Engineer: The target is the autoproteolytic subunit of translesion error-prone DNA polymerase V from a Chitinophagaceae bacterium, and the binder is an antibody Fv.

Target sequence: MNTPLPDFQSIGSVSAGFPSPAADYAEEDIDLKKYLQPNPTSIYLARVKGDSMVNAHIPNDSIVVIDKSIKAKNNSIVVATLNGERLIKTYVQTHAGTFLEPSNPSYVPIRIDEDTDFSIWGVVTHVIVKLQQ

Starting design: VH: DVQLQESGPSLVKPSQTLSLTCSVTGDSITRGYWSWIRKFPGNRLEYMGYVYLEGLRLYNPSLKSRISITRDTSKNQYYLDLNSVTTEDTATYYCANLPKNYWGQGTLVTVSA VL: DIVLTQSPATLSVTPGNSVSLSCRASQSVRMWLHWYQQKSHESPRLLIKAAVLLASGIPSRFSGSGSGTDFTLSINSVETEDFGMYFCQQLFGSSFTFGGGTKLEIK

Modelled complex:
Amino acid sequence: MNTPLPDFQSIGSVSAGFPSPAADYAEEDIDLKKYLQPNPTSIYLARVKGDSMVNAHIPNDSIVVIDKSIKAKNNSIVVATLNGERLIKTYVQTHAGTFLEPSNPSYVPIRIDEDTDFSIWGVVTHVIVKLQQ
Amino acid sequence: DVQLQESGPSLVKPSQTLSLTCSVTGDSITRGYWSWIRKFPGNRLEYMGYVYLEGLRLYNPSLKSRISITRDTSKNQYYLDLNSVTTEDTATYYCANLPKNYWGQGTLVTVSA
Amino acid sequence: DIVLTQSPATLSVTPGNSVSLSCRASQSVRMWLHWYQQKSHESPRLLIKAAVLLASGIPSRFSGSGSGTDFTLSINSVETEDFGMYFCQQLFGSSFTFGGGTKLEIK
């Protein structure tokens, strides 16, 4: 027998910058389930291992929300399969070729050519980062 | 401390296969770009290729028909095989992880009859 | 094949003066260009990552600039320990090519 989880509670908006009187207006509640999974049959979660995307605000041990129904375009952050390995990178398309580009200068781009068993598994739409340990 | 150490023959005959081992201590080769670079007489550097994650490799197109870079994660070692060598393959060979600035000391390999 | 052309081939400088070294790519490498130093009988050492980012442990007198096809390594107030070879490397194309190098020598 599964016990349902309690609903999330919202406190509206909070200022991350200079205070404004207009910020007193009411905000809609945050429905996390609807926000993250508008089409639940195409949504998957994965834990990120490594820091190759840290400058895109995707640090090690974060959780990414992946939508398999979205077609990747230039600069989409994707989960891709290369030669049987799953990677998270920026999908870059240029007239010079297709690349999986890291968001960390300690890594290098990966060129996709005819010898690469490449497919886009899904497009990353959200990142969840735990800030308090 | 991370250390990379090249090992293998210093003399190889033309038409044979040059085989080198890079032994890595202080870090795991299961992640990162593990490369071979060579320096010819006259200070010209050539990037030969890398192995990255399981099954991902990049080879310099000029070497693609005769180069192989492999790894053994249980030994924390990776390898260079360069087939059909000629005297033009005489160089100092480095193993390296360039983004992390890890370099071996280099090993001179001479190809001569 | 992306070719990197470094200039000048040799640069003579008195310690204390500033210099700039050039690297030009045959096609865009975006920001994926690194700079290395190699002194006699040593392995290369990474100086600059991604055109502009100072590598760990490298003195702040080194700096990089540029993107796309034109890149510059600058050394402010050259010290005696800075003499040696300097190489650029692109990490965007299919072969990760190096430039031919610039020799920095005492004037």

How does it sit?

Analyst: All structures and binding effects here are computed predictions, with no laboratory measurement behind them. Numbering runs sequentially along each chain, without an antibody scheme.

The Fv covers the target's P105 to I110 loop. Heavy-chain Y33 hydrogen-bonds to the backbone of target V108, while light-chain L91 and F96 lie against that valine. Light-chain R30 and W32 engage target E101, and CDR-H2 faces target L82, N83 and E85.

Engineer: The first round is heavy-chain L56R. This CDR-H2 leucine rests against target L82 and N83. What happens?

Analyst: Predicted affinity rises, and this becomes the current lead. The arginine forms a salt bridge with target E85 and leans on target I110. Heavy-chain E54 starts out close to E85, so a positive charge probably relieves an acidic spot.

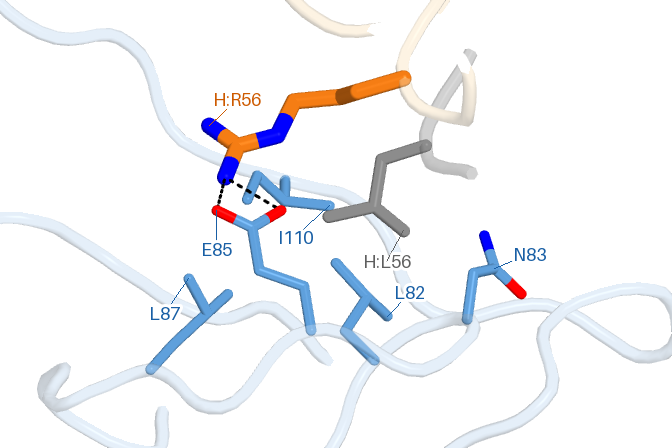
Heavy-chain L56R near target L82, N83, E85 and I110, with the old side chain gray, the new one orange and target residues blue. These views use one predicted model apiece and draw its polar contacts as dashes; the description keeps to bonds found in a majority of the models.

Engineer: What about heavy-chain Y33L + light-chain F96T? Both aromatics contact target V108, and the CDR-H1 tyrosine also touches target Y107.

Analyst: That is a large predicted loss, and the variant cannot be placed reliably on the target. Removing both rings plausibly uncovers V108, though the edits cannot be judged separately.

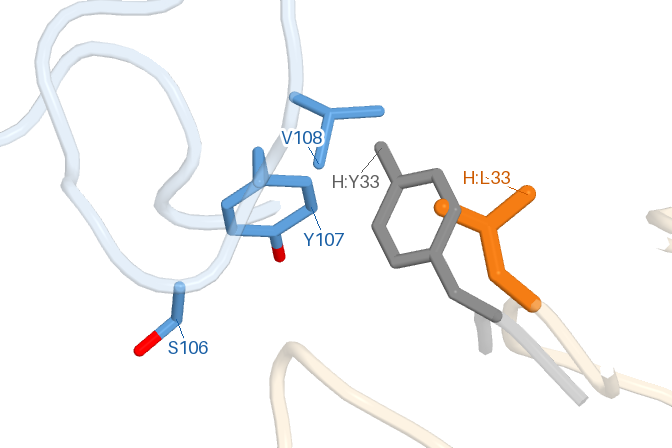
Heavy-chain Y33L, laid onto the earlier design's pose, beside target S106, Y107 and V108.

Engineer: Next is heavy-chain Y50W + light-chain A50V. The CDR-H2 tyrosine lies against target V108, and the CDR-L2 alanine grazes target P105.

Analyst: Predicted affinity falls sharply, with no dependable binding geometry. Both replacements are bulkier, so crowding against the loop is a possible cause.

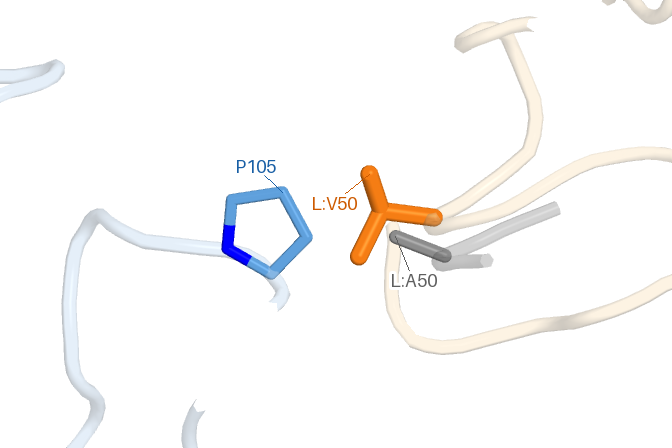
Light-chain A50V beside target P105.

Engineer: And heavy-chain L53Y, where a CDR-H2 leucine just brushes target E85?

Analyst: It is predicted to be deleterious. The tyrosine hydrogen-bonds to E85, but heavy-chain E54 ends up against that same acid, and heavy-chain Y33 loses its bond to the target V108 backbone. Those costs seem to outweigh the new bond.

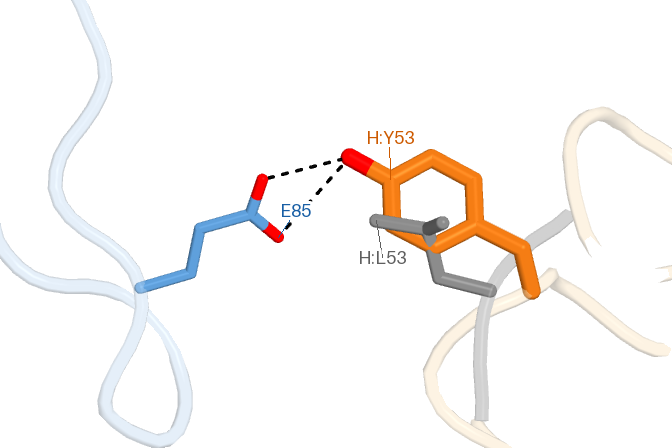
Heavy-chain L53Y beside target E85.

Engineer: Now take heavy-chain L53Y + heavy-chain P99L + light-chain L53T + light-chain F92M. Heavy-chain L53 brushes target E85, and the CDR-H3 proline meets target S106. Light-chain L53 touches target P105, and the CDR-L3 phenylalanine meets target F99 and P109.

Analyst: Together they give a predicted gain, and all four enter the current lead. Heavy-chain L99 reaches target Y107 as well as S106. Light-chain T53 keeps P105, which light-chain A50 now also contacts, and light-chain M92 keeps F99. Heavy-chain Y53 makes no lasting contact, and heavy-chain E54 is near E85 again. Fuller coverage of the loop may explain the result, but no single edit can be credited.

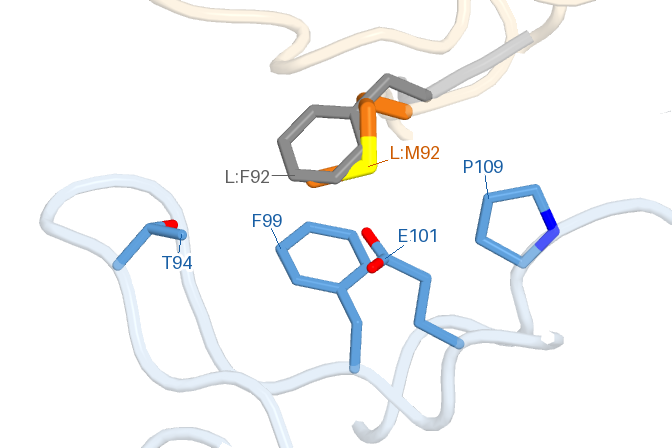
Light-chain F92M near target T94, F99, E101 and P109.

Engineer: How does light-chain K49R fare? This framework lysine lies along target P105 and hydrogen-bonds to target S106.

Analyst: Predicted affinity is lower. Arginine retains the P105 contact but loses the S106 bond. The charge is unchanged, so lysine's reach and smaller tip probably fit this spot better.

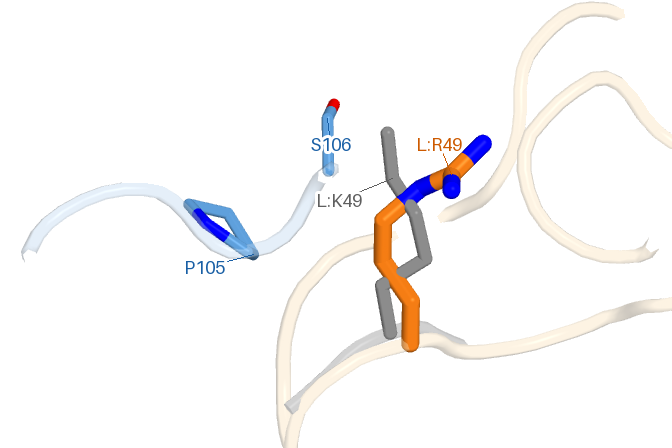
Light-chain K49R beside target P105 and S106.

Engineer: The next round is heavy-chain Y33N + heavy-chain R56P + light-chain T53S + light-chain G93S. The tyrosine holds target Y107 and V108, the arginine meets target E85 and I110, and the threonine touches target P105. The CDR-L3 glycine has no settled contact.

Analyst: The set is predicted to be strongly deleterious, and no trustworthy complex emerges. It removes both the ring at V108 and the salt bridge, while proline may distort CDR-H2. Any of these could contribute.

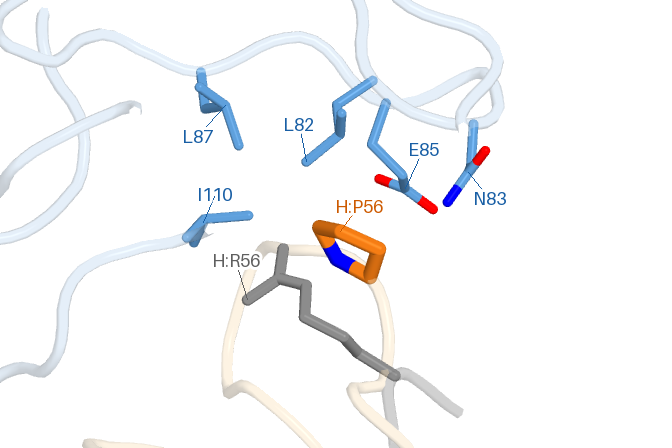
Heavy-chain R56P near target L82, N83, E85 and I110.

Engineer: What does heavy-chain R56V do alone, given the arginine's contacts with target E85 and I110?

Analyst: Predicted affinity falls. Valine only skims target N83. Heavy-chain E54 moves away from E85 and heavy-chain L99 picks up target V108, but that apparently does not repay the lost salt bridge.

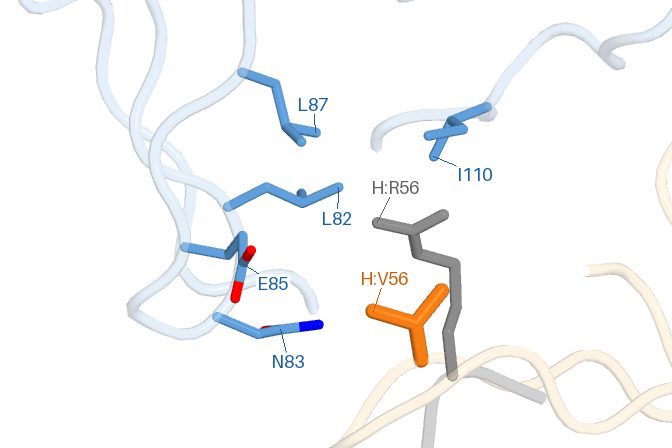
Heavy-chain R56V near target L82, N83, E85 and I110.

Engineer: And heavy-chain E54N + heavy-chain R56V? In the current lead, the glutamate sits near target E85 while the arginine pairs with it.

Analyst: Predicted affinity is higher, making this the current lead. Heavy-chain N54 hydrogen-bonds to E85 and makes a backbone hydrogen bond with target N83, and heavy-chain V56 nestles against target L82 and N83. Heavy-chain Y53 now bonds to E85, and heavy-chain Y52 meets target I110.

Since R56V alone is a predicted loss, E54N makes the difference. A neutral amide can donate a hydrogen bond where a carboxylate is repelled, which likely makes the arginine dispensable.

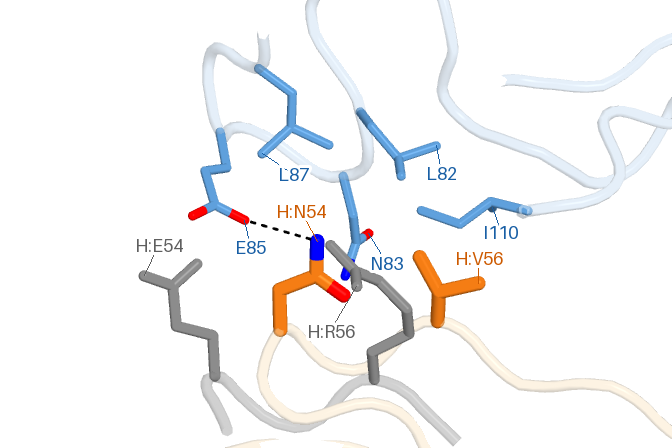
Heavy-chain E54N + heavy-chain R56V near target L82, N83, E85 and I110.

Engineer: Consider heavy-chain L98T + light-chain M31Q, in CDR-H3 and CDR-L1. Neither old residue consistently touches the target.

Analyst: The pair is predicted to be neutral and is not kept. The threonine stays clear and the glutamine only grazes target E101, presumably too lightly to matter.

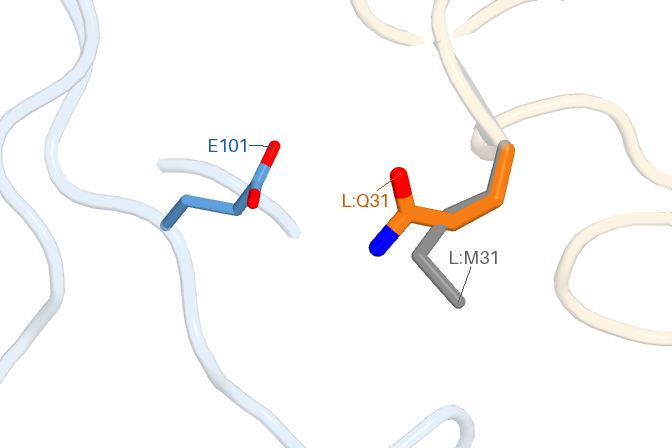
Light-chain M31Q beside target E101.

Engineer: What about heavy-chain Y33F + heavy-chain Y52I + heavy-chain V56Y + light-chain L91I? On the target, these positions contact the V108 backbone and side chain, I110, L82 and N83, and V108 and P109, respectively.

Analyst: Predicted affinity falls steeply. Heavy-chain F33 still touches V108 but lacks the hydroxyl to bond with its backbone, and heavy-chain I52 loses I110. Heavy-chain Y56 reaches L82, I110 and the target R111 backbone, while light-chain I91 keeps the leucine's contacts.

Elsewhere, backbone bonds vanish between heavy-chain N54 and target N83 and between light-chain G93 and target R111, and light-chain M92 leaves P109. These scattered losses suggest a shifted fit that cannot be pinned on one edit.

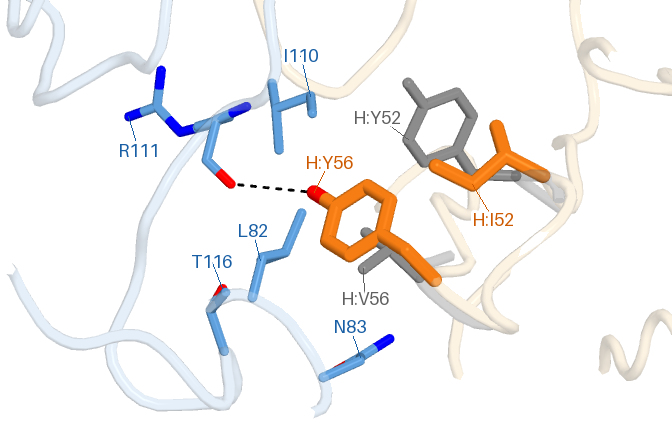
Heavy-chain V56Y + heavy-chain Y52I near target L82, N83, I110 and R111.

Engineer: Then comes light-chain V52S + light-chain L54R, at CDR-L2 positions with no regular target contact.

Analyst: Predicted affinity is essentially unchanged, so the current lead stands. Neither new side chain engages the target, which probably leaves the added charge without a partner.

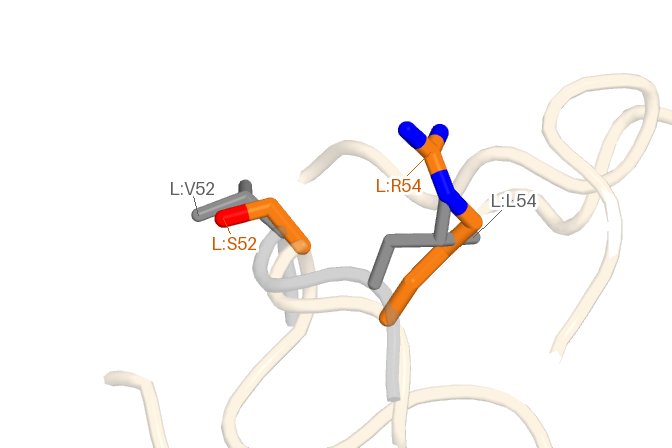
Light-chain V52S + light-chain L54R, with no target residue close enough to be drawn.

Engineer: And light-chain V52S by itself, replacing that same non-contacting valine?

Analyst: This too is predicted to be neutral and is not carried forward. The serine stays off the target, and the result suggests that light-chain L54R contributes little to the pair either.

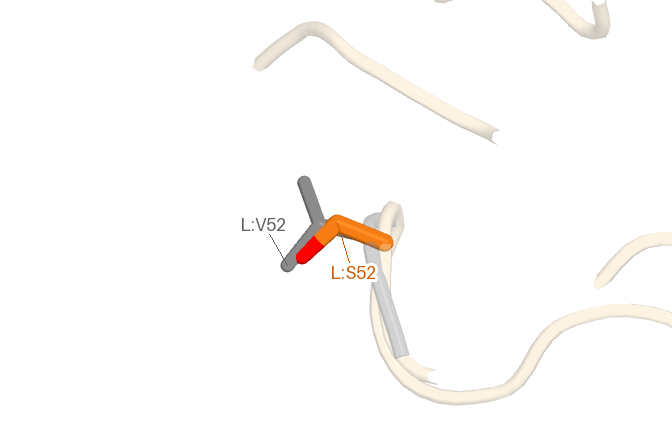
Light-chain V52S, with no target residue close enough to be drawn.

Engineer: How about heavy-chain Y52F + heavy-chain N54M + light-chain L91I + light-chain M92K? The tyrosine contacts target I110, and the asparagine bonds to target N83 and E85. The leucine meets target V108 and P109, and the methionine meets target F99 and P109.

Analyst: The result is a large predicted loss, with the binder's placement left uncertain. Methionine cannot replace the amide's bond to E85, and lysine brings charge to a hydrophobic patch. Both are plausible causes, though neither is isolated.

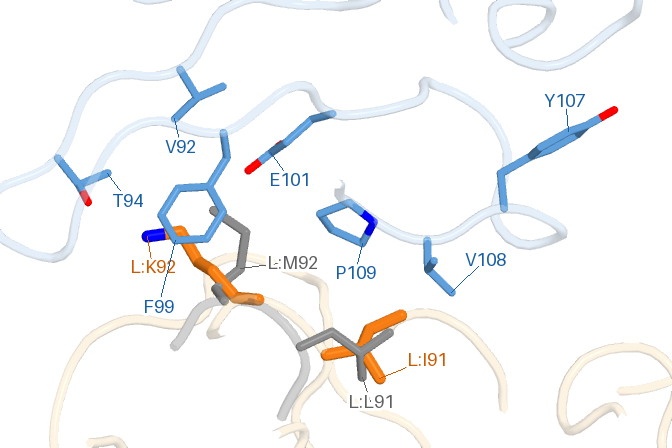
Light-chain M92K + light-chain L91I near target F99, V108 and P109.

Engineer: Which design comes out best overall?

Analyst: The lead from round nine. Relative to the start, it carries heavy-chain L53Y + E54N + L56V + P99L and light-chain L53T + F92M. Its predicted affinity is far higher, and its interface is modelled with confidence.

Final design: VH: DVQLQESGPSLVKPSQTLSLTCSVTGDSITRGYWSWIRKFPGNRLEYMGYVYYNGVRLYNPSLKSRISITRDTSKNQYYLDLNSVTTEDTATYYCANLLKNYWGQGTLVTVSA VL: DIVLTQSPATLSVTPGNSVSLSCRASQSVRMWLHWYQQKSHESPRLLIKAAVTLASGIPSRFSGSGSGTDFTLSINSVETEDFGMYFCQQLMGSSFTFGGGTKLEIK

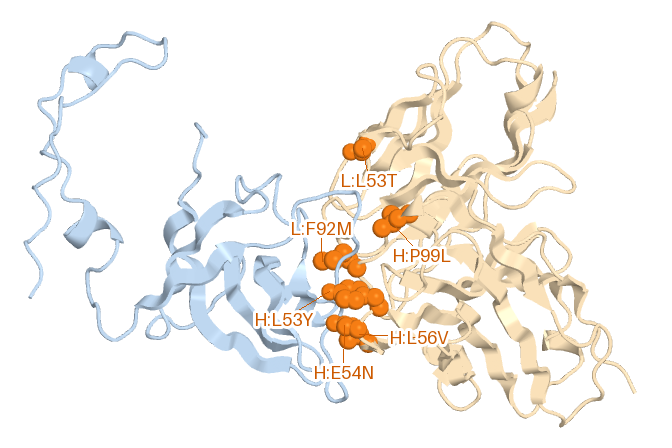
The whole final complex, with the target pale blue, the binder pale orange and side chains that differ from the start as orange spheres.

Engineer: So what does this target want from a binder?

Analyst: The predictions favor aromatic and aliphatic side chains around target V108 and P109: heavy-chain Y33 and L99, and light-chain L91, M92 and F96. Heavy-chain Y33 also supplies a hydroxyl for the target backbone. Every variant replacing it shows a large predicted loss, though always alongside other edits.

At target E85, they favor neutral hydrogen-bond donors, heavy-chain N54 and Y53, with a compact heavy-chain V56 against target L82 and N83. If heavy-chain E54 remains, arginine is preferred at position 56. Light-chain K49 suits target S106, light-chain R30 and W32 hold target E101, heavy-chain Y52 covers target I110, and heavy-chain K64 pairs with target D115.

They argue against an uncompensated acid beside E85 and against arginine at light-chain 49. More tentatively, they disfavor stripping the rings around V108, enlarging position 50 in both chains, or putting charge against target F99 and P109. The edits at positions away from the target bring no predicted gain.